The target is the ferredoxin-type protein NapF from Actinobacillus.

Target sequence: MLGKNKLPPLEFTPRVFSRRELFTGFFRHAQPNRSQLRIENRPPFAAPEHLFQAACDGCGKCVTACPMGVIDIRRQQAVLDLTFSACTLCGKCAENCPTQALHLSFKKDTELRPQFSTACLHTKGQPCDSCIQSCPQQAISPELTINHDLCNGCGECKQACLLAAVSLKGTN

Starting binder sequence: SRKFRFFIFRYLRQLRKVNSEEMFELLQKKFAKQLKKMKKRMSKEELEEFKRDVQEMFREELREGENREKIGKLKEVAEKILN

Every structure and binding effect described here is a computed prediction, and none has been measured.

## Design 1

Is R10H/Q34V favourable or unfavourable for binding, compared with the parent sequence (the best binder so far)?

Prediction: Strongly unfavourable. In the parent, R10 on binder helix 1 forms a salt bridge with target E156 and rests against Q159. Q34 on helix 2 hydrogen-bonds to the backbone of target T83 and touches F84. The variant cannot be placed reliably, so its contacts are unknown, though a short, mostly uncharged histidine would hardly replace that salt bridge.

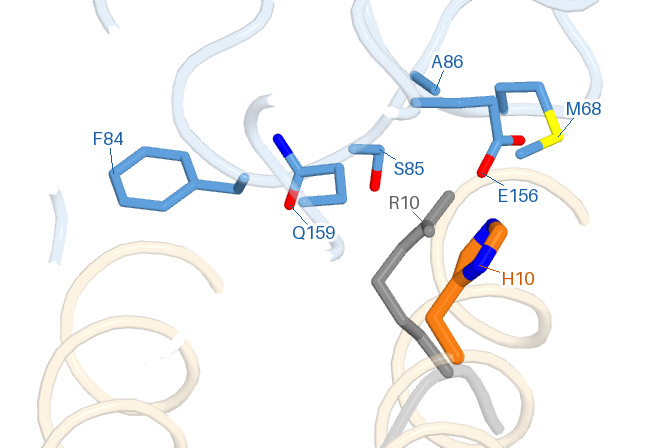
R10H near target E156 and Q159, with the old side chain gray, the new one orange and target residues blue. Dashes in these pictures mark polar contacts in a single prediction; the discussion ignores those that don't recur across predictions.

## Design 2

What binding outcome is expected from R2Q/R41H?

Prediction: Likely much impaired. Binder R2 hydrogen-bonds to the backbone of target T64 and lies against P67, whereas glutamine only grazes P67. Binder R41 pairs with target D81 and touches F84, but histidine keeps neither contact. Binder Q14 also loses its bond to the backbone of target A160. Either arginine could account for the loss.

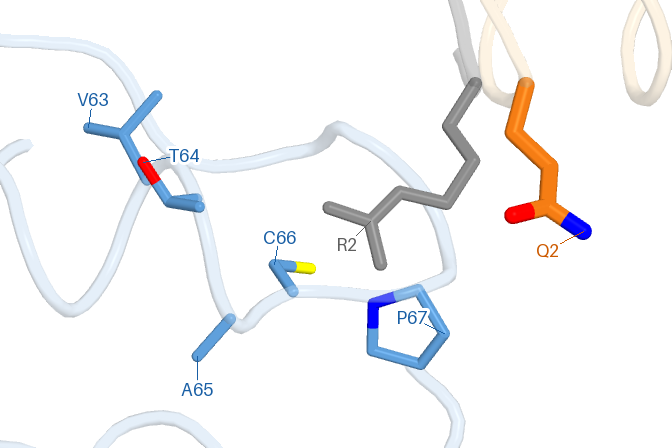
R2Q beside target T64 and P67.

## Design 3

Would R10S/L27F be a gain or a loss for binding?

Prediction: A loss. Serine hydrogen-bonds to target Q159 but gives up the salt bridge to E156, and the binder's Q14 bond to target A160 disappears. Phenylalanine meets target L162 as leucine did. The missing charge pair is a plausible cause, although neither swap is tested alone.

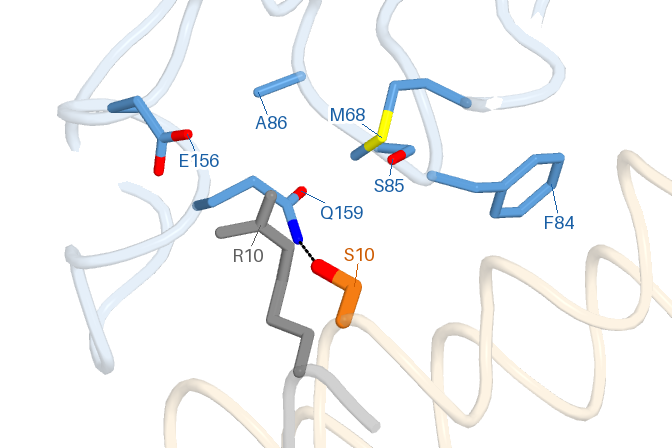
R10S near target E156 and Q159.

## Design 4

Does K36A leave the binder holding the target better or worse than the parent sequence?

Prediction: Neither; binding looks about equal. This helix 2 position has no lasting target contact as lysine or alanine, which probably explains the indifference. The starting binder remains the parent.

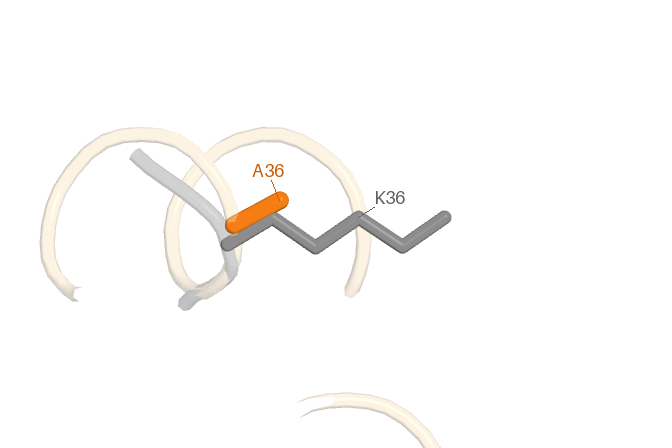
K36A, with no target residue close enough to draw.

## Design 5

What is K30Q/M38I likely to do to binding?

Prediction: Likely diminish it greatly. Binder K30 hydrogen-bonds to the backbone of target Q159 and C161 and lies along C161 and L162. Glutamine merely brushes L162 and A164. Isoleucine preserves position 38's contact with target F84, but binder Q34 and K37 lose theirs, and Q34's backbone bond goes too. A new contact between binder F6 and target S85 apparently cannot compensate.

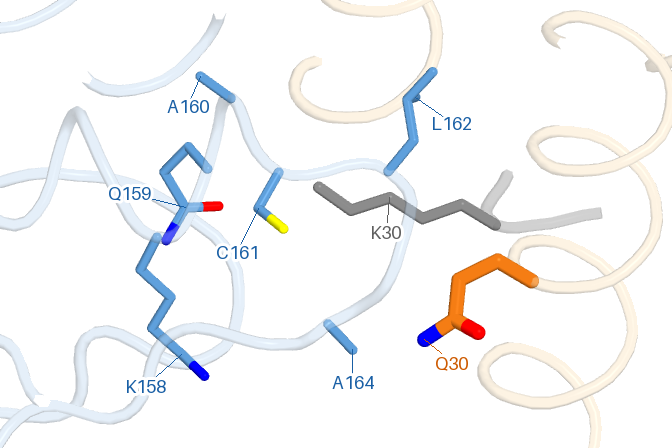
K30Q near target Q159, C161 and L162.

## Design 6

Is K30E likely to hurt the interaction with the target?

Prediction: Yes, badly. Lysine's ammonium group can donate hydrogen bonds to backbone carbonyls, whereas glutamate's carboxylate cannot, and it only skims target L162, L163 and A164. Binder Q14 and Q34 also lose their backbone bonds, despite added contacts from F6 and Q14. This lone swap suggests that K30 steadies the wider interface.

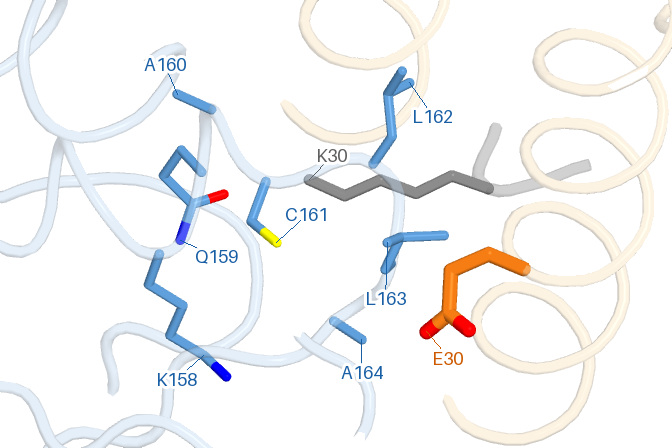
K30E beside the target stretch from K158 to A164.

## Design 7

Is Q14K/K30T favourable or unfavourable for binding?

Prediction: Unfavourable. Threonine touches target L163 and A164 but makes none of K30's backbone bonds. The new K14, which replaces a glutamine bonded to target A160, takes over the bonds to Q159 and C161. That may be why the loss is milder than in designs 5 and 6. Binder Q34 and K37 still come away from target F84.

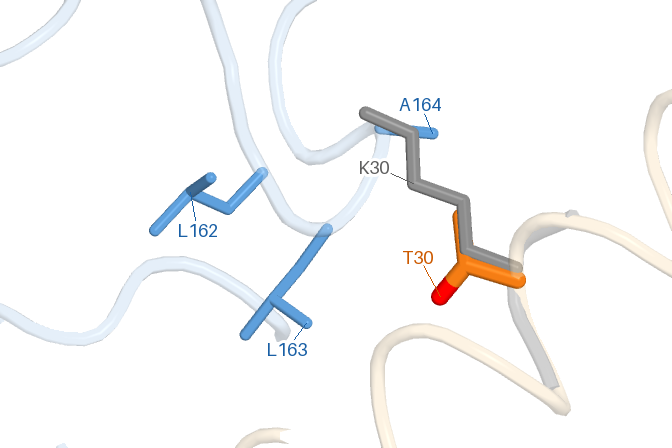
K30T near target L162, L163 and A164, with the old binder laid onto the new pose.

## Design 8

How is F4Y/F6I expected to bind relative to the parent sequence?

Prediction: Likely better. Both swaps lie on helix 1. Position 4 makes no regular target contact before or after, and isoleucine sits against target M68 as phenylalanine did. The smaller hydrophobic group may fit better, but the contacts do not explain the gain or show which swap supplies it. F4Y/F6I becomes the parent sequence.

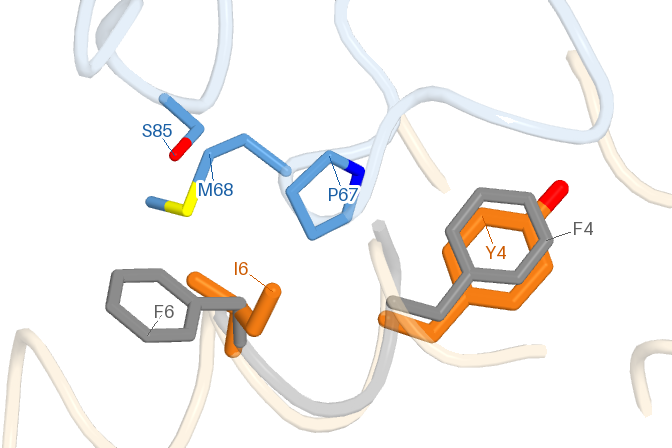
F4Y/F6I, with target P67, M68 and S85.

## Design 9

Would F7V be a gain or a loss for binding?

Prediction: Neither one. Valine still reaches target F84, so a small hydrophobic side chain seems to serve as well here as an aromatic ring. The parent keeps F7.

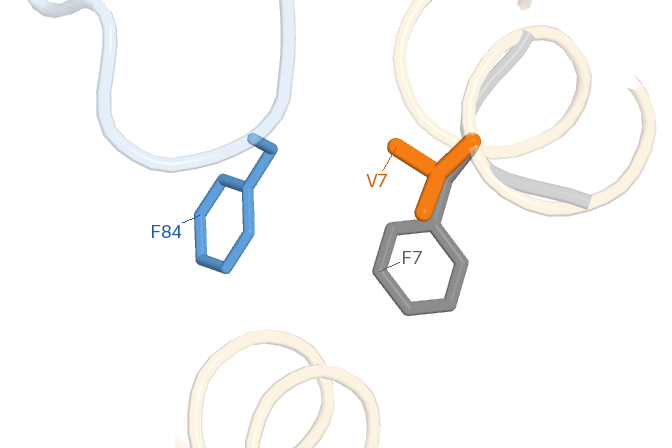
F7V beside target F84.

## Design 10

Does K30Q/Q34E leave binding better or worse?

Prediction: Far worse. Both positions lose their hydrogen bonds to the target backbone. Glutamine only grazes target L162 to A164, and glutamate is similarly loose at T83 and F84. Binder Q14 loses its bond to target A160, and binder L26 leaves L162. This fits the earlier losses without K30, though Q34E may contribute.

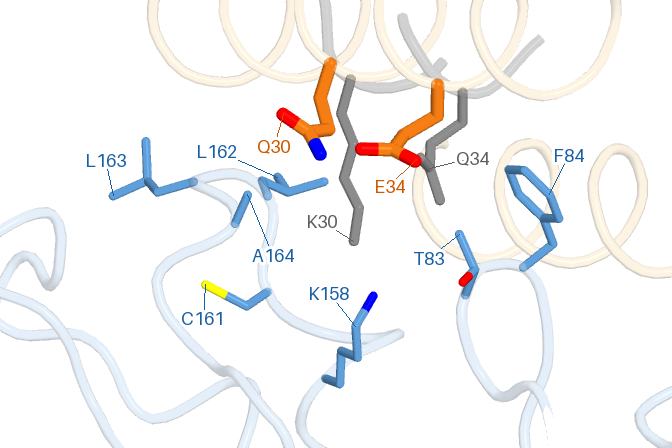
K30Q/Q34E near target T83, F84, C161 and L162.

## Design 11

What is R41I likely to do to binding?

Prediction: Likely diminish it sharply. Arginine, on helix 2, forms a salt bridge with target D81 and leans on F84. Isoleucine has no charge and scarcely reaches F84, and the binder shifts on the target. Together with design 2, this suggests that a long, positive side chain anchors this end of the helix.

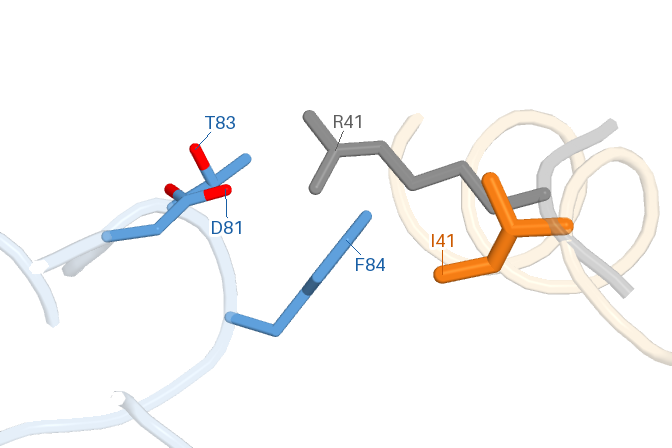
R41I near target D81, T83 and F84.

## Design 12

Is R59E likely to hurt the interaction?

Prediction: No, it probably stays the same. Position 59 lies on binder helix 3, and neither residue engages the target, so even a charge reversal seems tolerated. The swap is not kept.

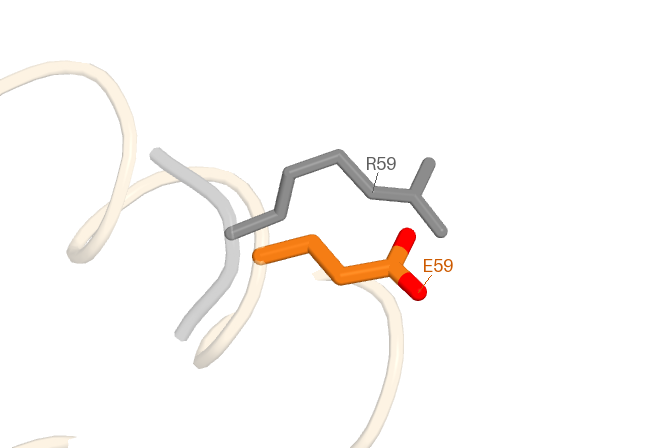
R59E, with no target residue within drawing range.

## Design 13

Is K3Y/Q14E favourable or unfavourable for binding?

Prediction: Very unfavourable. Tyrosine keeps lysine's contact with target G69. Glutamate, unable to donate glutamine's hydrogen bond to the backbone of target A160, loses touch with the target. Binder R2 also leaves target P67, while binder K30 gains a backbone bond to target K158. Both swaps make the binder less positive, and either could be responsible.

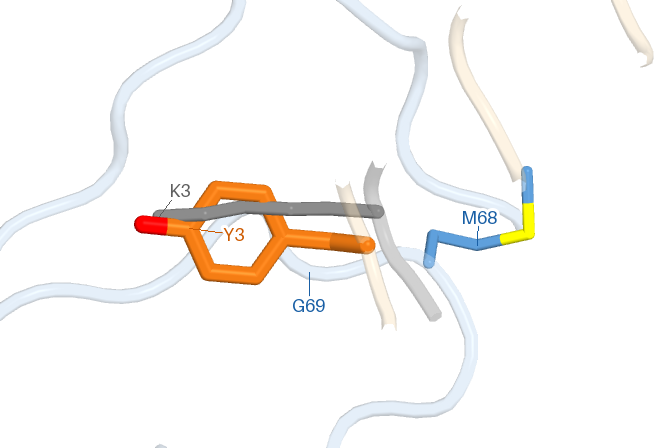
K3Y beside target M68 and G69.

## Design 14

What binding outcome is expected from F7Y/L26K?

Prediction: Likely severely impaired. In the parent, F7 meets target F84, and L26 nestles against target L162 and L163. No trustworthy pose emerges for the variant. Putting a charge against two leucines is the likelier problem, but tyrosine's added hydroxyl cannot be ruled out.

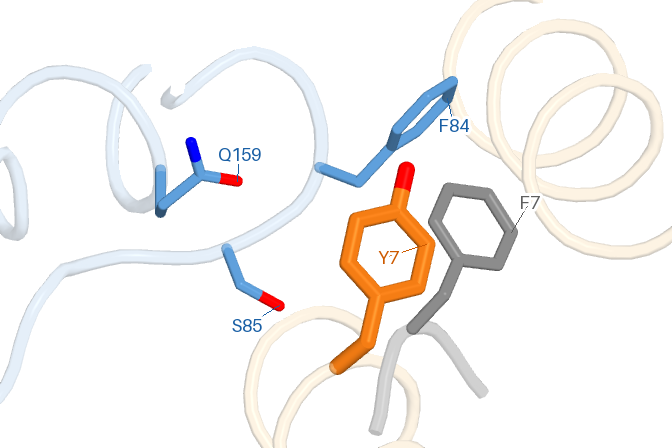
F7Y near target F84, S85 and Q159.

## Design 15

Would K33D/Q34M be a gain or a loss for binding?

Prediction: Neither one. Position 33 stays clear of the target. Methionine gives up glutamine's hydrogen bond to target T83 but lies against both T83 and F84, suggesting that nonpolar contact can stand in for that bond. The parent is unchanged.

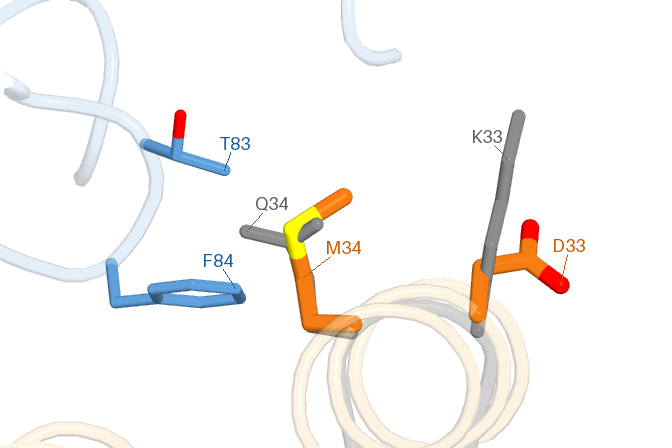
K33D/Q34M, with target T83 and F84.

## Design 16

Does Y11Q leave binding better or worse?

Prediction: Better. Neither residue at this helix 1 position makes steady contact with the target, and binder K30 even loses its bond and contact with target C161. The contacts do not explain the improvement. Y11Q joins F4Y/F6I in the parent sequence.

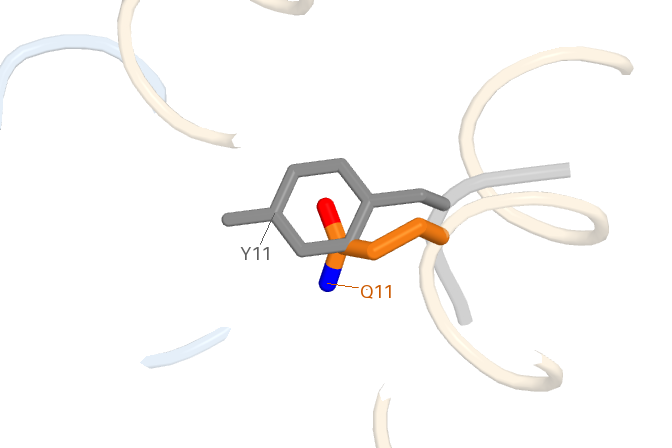
Y11Q, with no target residue near enough to show.

## Design 17

What is L26N/L27K likely to do to binding?

Prediction: Likely diminish it drastically. Both binder leucines cover target L162, and L26 also reaches L163. With a polar and a charged residue in their place, the binding position becomes uncertain. As in design 14, this patch appears to need hydrophobic partners.

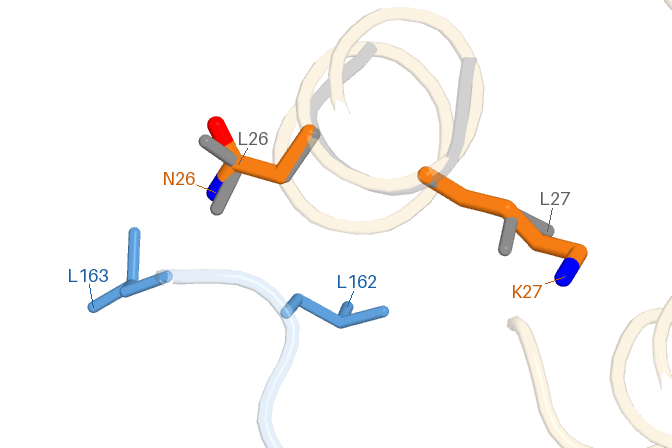
L26N/L27K near target L162 and L163, with the variant laid onto the earlier design's pose.

## Design 18

Is Q14M/L26A likely to hurt the interaction?

Prediction: Yes, it likely does. Methionine touches target A160 and L162 but lacks glutamine's backbone bond, and alanine is too short to cover L162 and L163 as leucine does. Binder K30 regains its bond to target C161, while binder R10 loses contact with target S85. Either swap may cause the loss, and neither is kept.

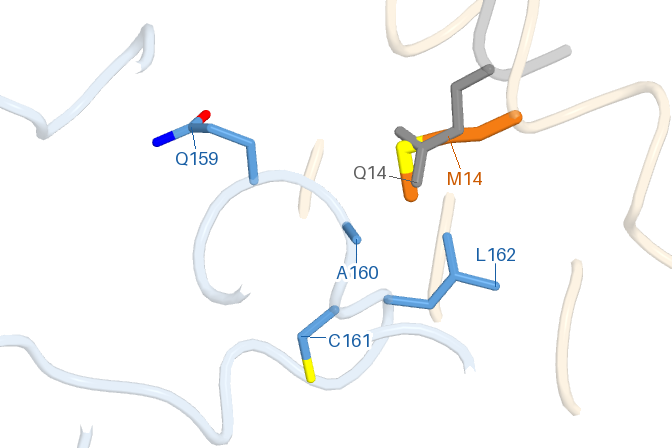
Q14M near target A160 and L162.

## What this target wants

The best design carries F4Y/F6I/Y11Q. It has a confidently modelled interface and is predicted to bind far better than the starting binder.

Final binder sequence: SRKYRIFIFRQLRQLRKVNSEEMFELLQKKFAKQLKKMKKRMSKEELEEFKRDVQEMFREELREGENREKIGKLKEVAEKILN

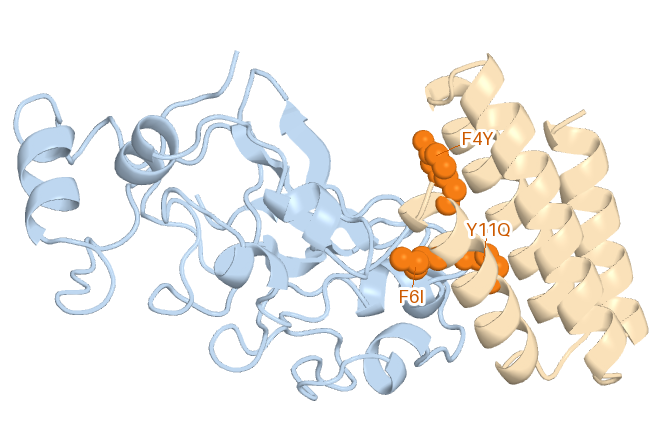
The final complex, with the target pale blue, the binder pale orange and side chains that differ from the start as orange spheres.

The predictions favour long, positive side chains at two binder positions in particular: K30, bonded to the backbone of target Q159, and R41, paired with target D81 despite the nearby positive R74. Paired swaps also support keeping binder R10 opposite target E156, and the hydrogen-bond donors R2 and Q14 at the backbone of target T64 and A160. Binder K3 adds a salt bridge to target D72.

They also favour hydrophobic cover: binder M23, L26 and L27 around target L162 and L163, and binder I6 against target M68. Target F84 is surrounded by binder F7, Q34, K37, M38 and R41, with valine tolerated at 7 and methionine at 34.

The modelled losses argue against shortening or neutralising the key lysine and arginines, placing glutamate where the target backbone needs a donor, and making position 26 small or polar. Binder positions 33, 36 and 59 appear tolerant, while Y11Q shows that a residue without steady target contact can still change predicted binding.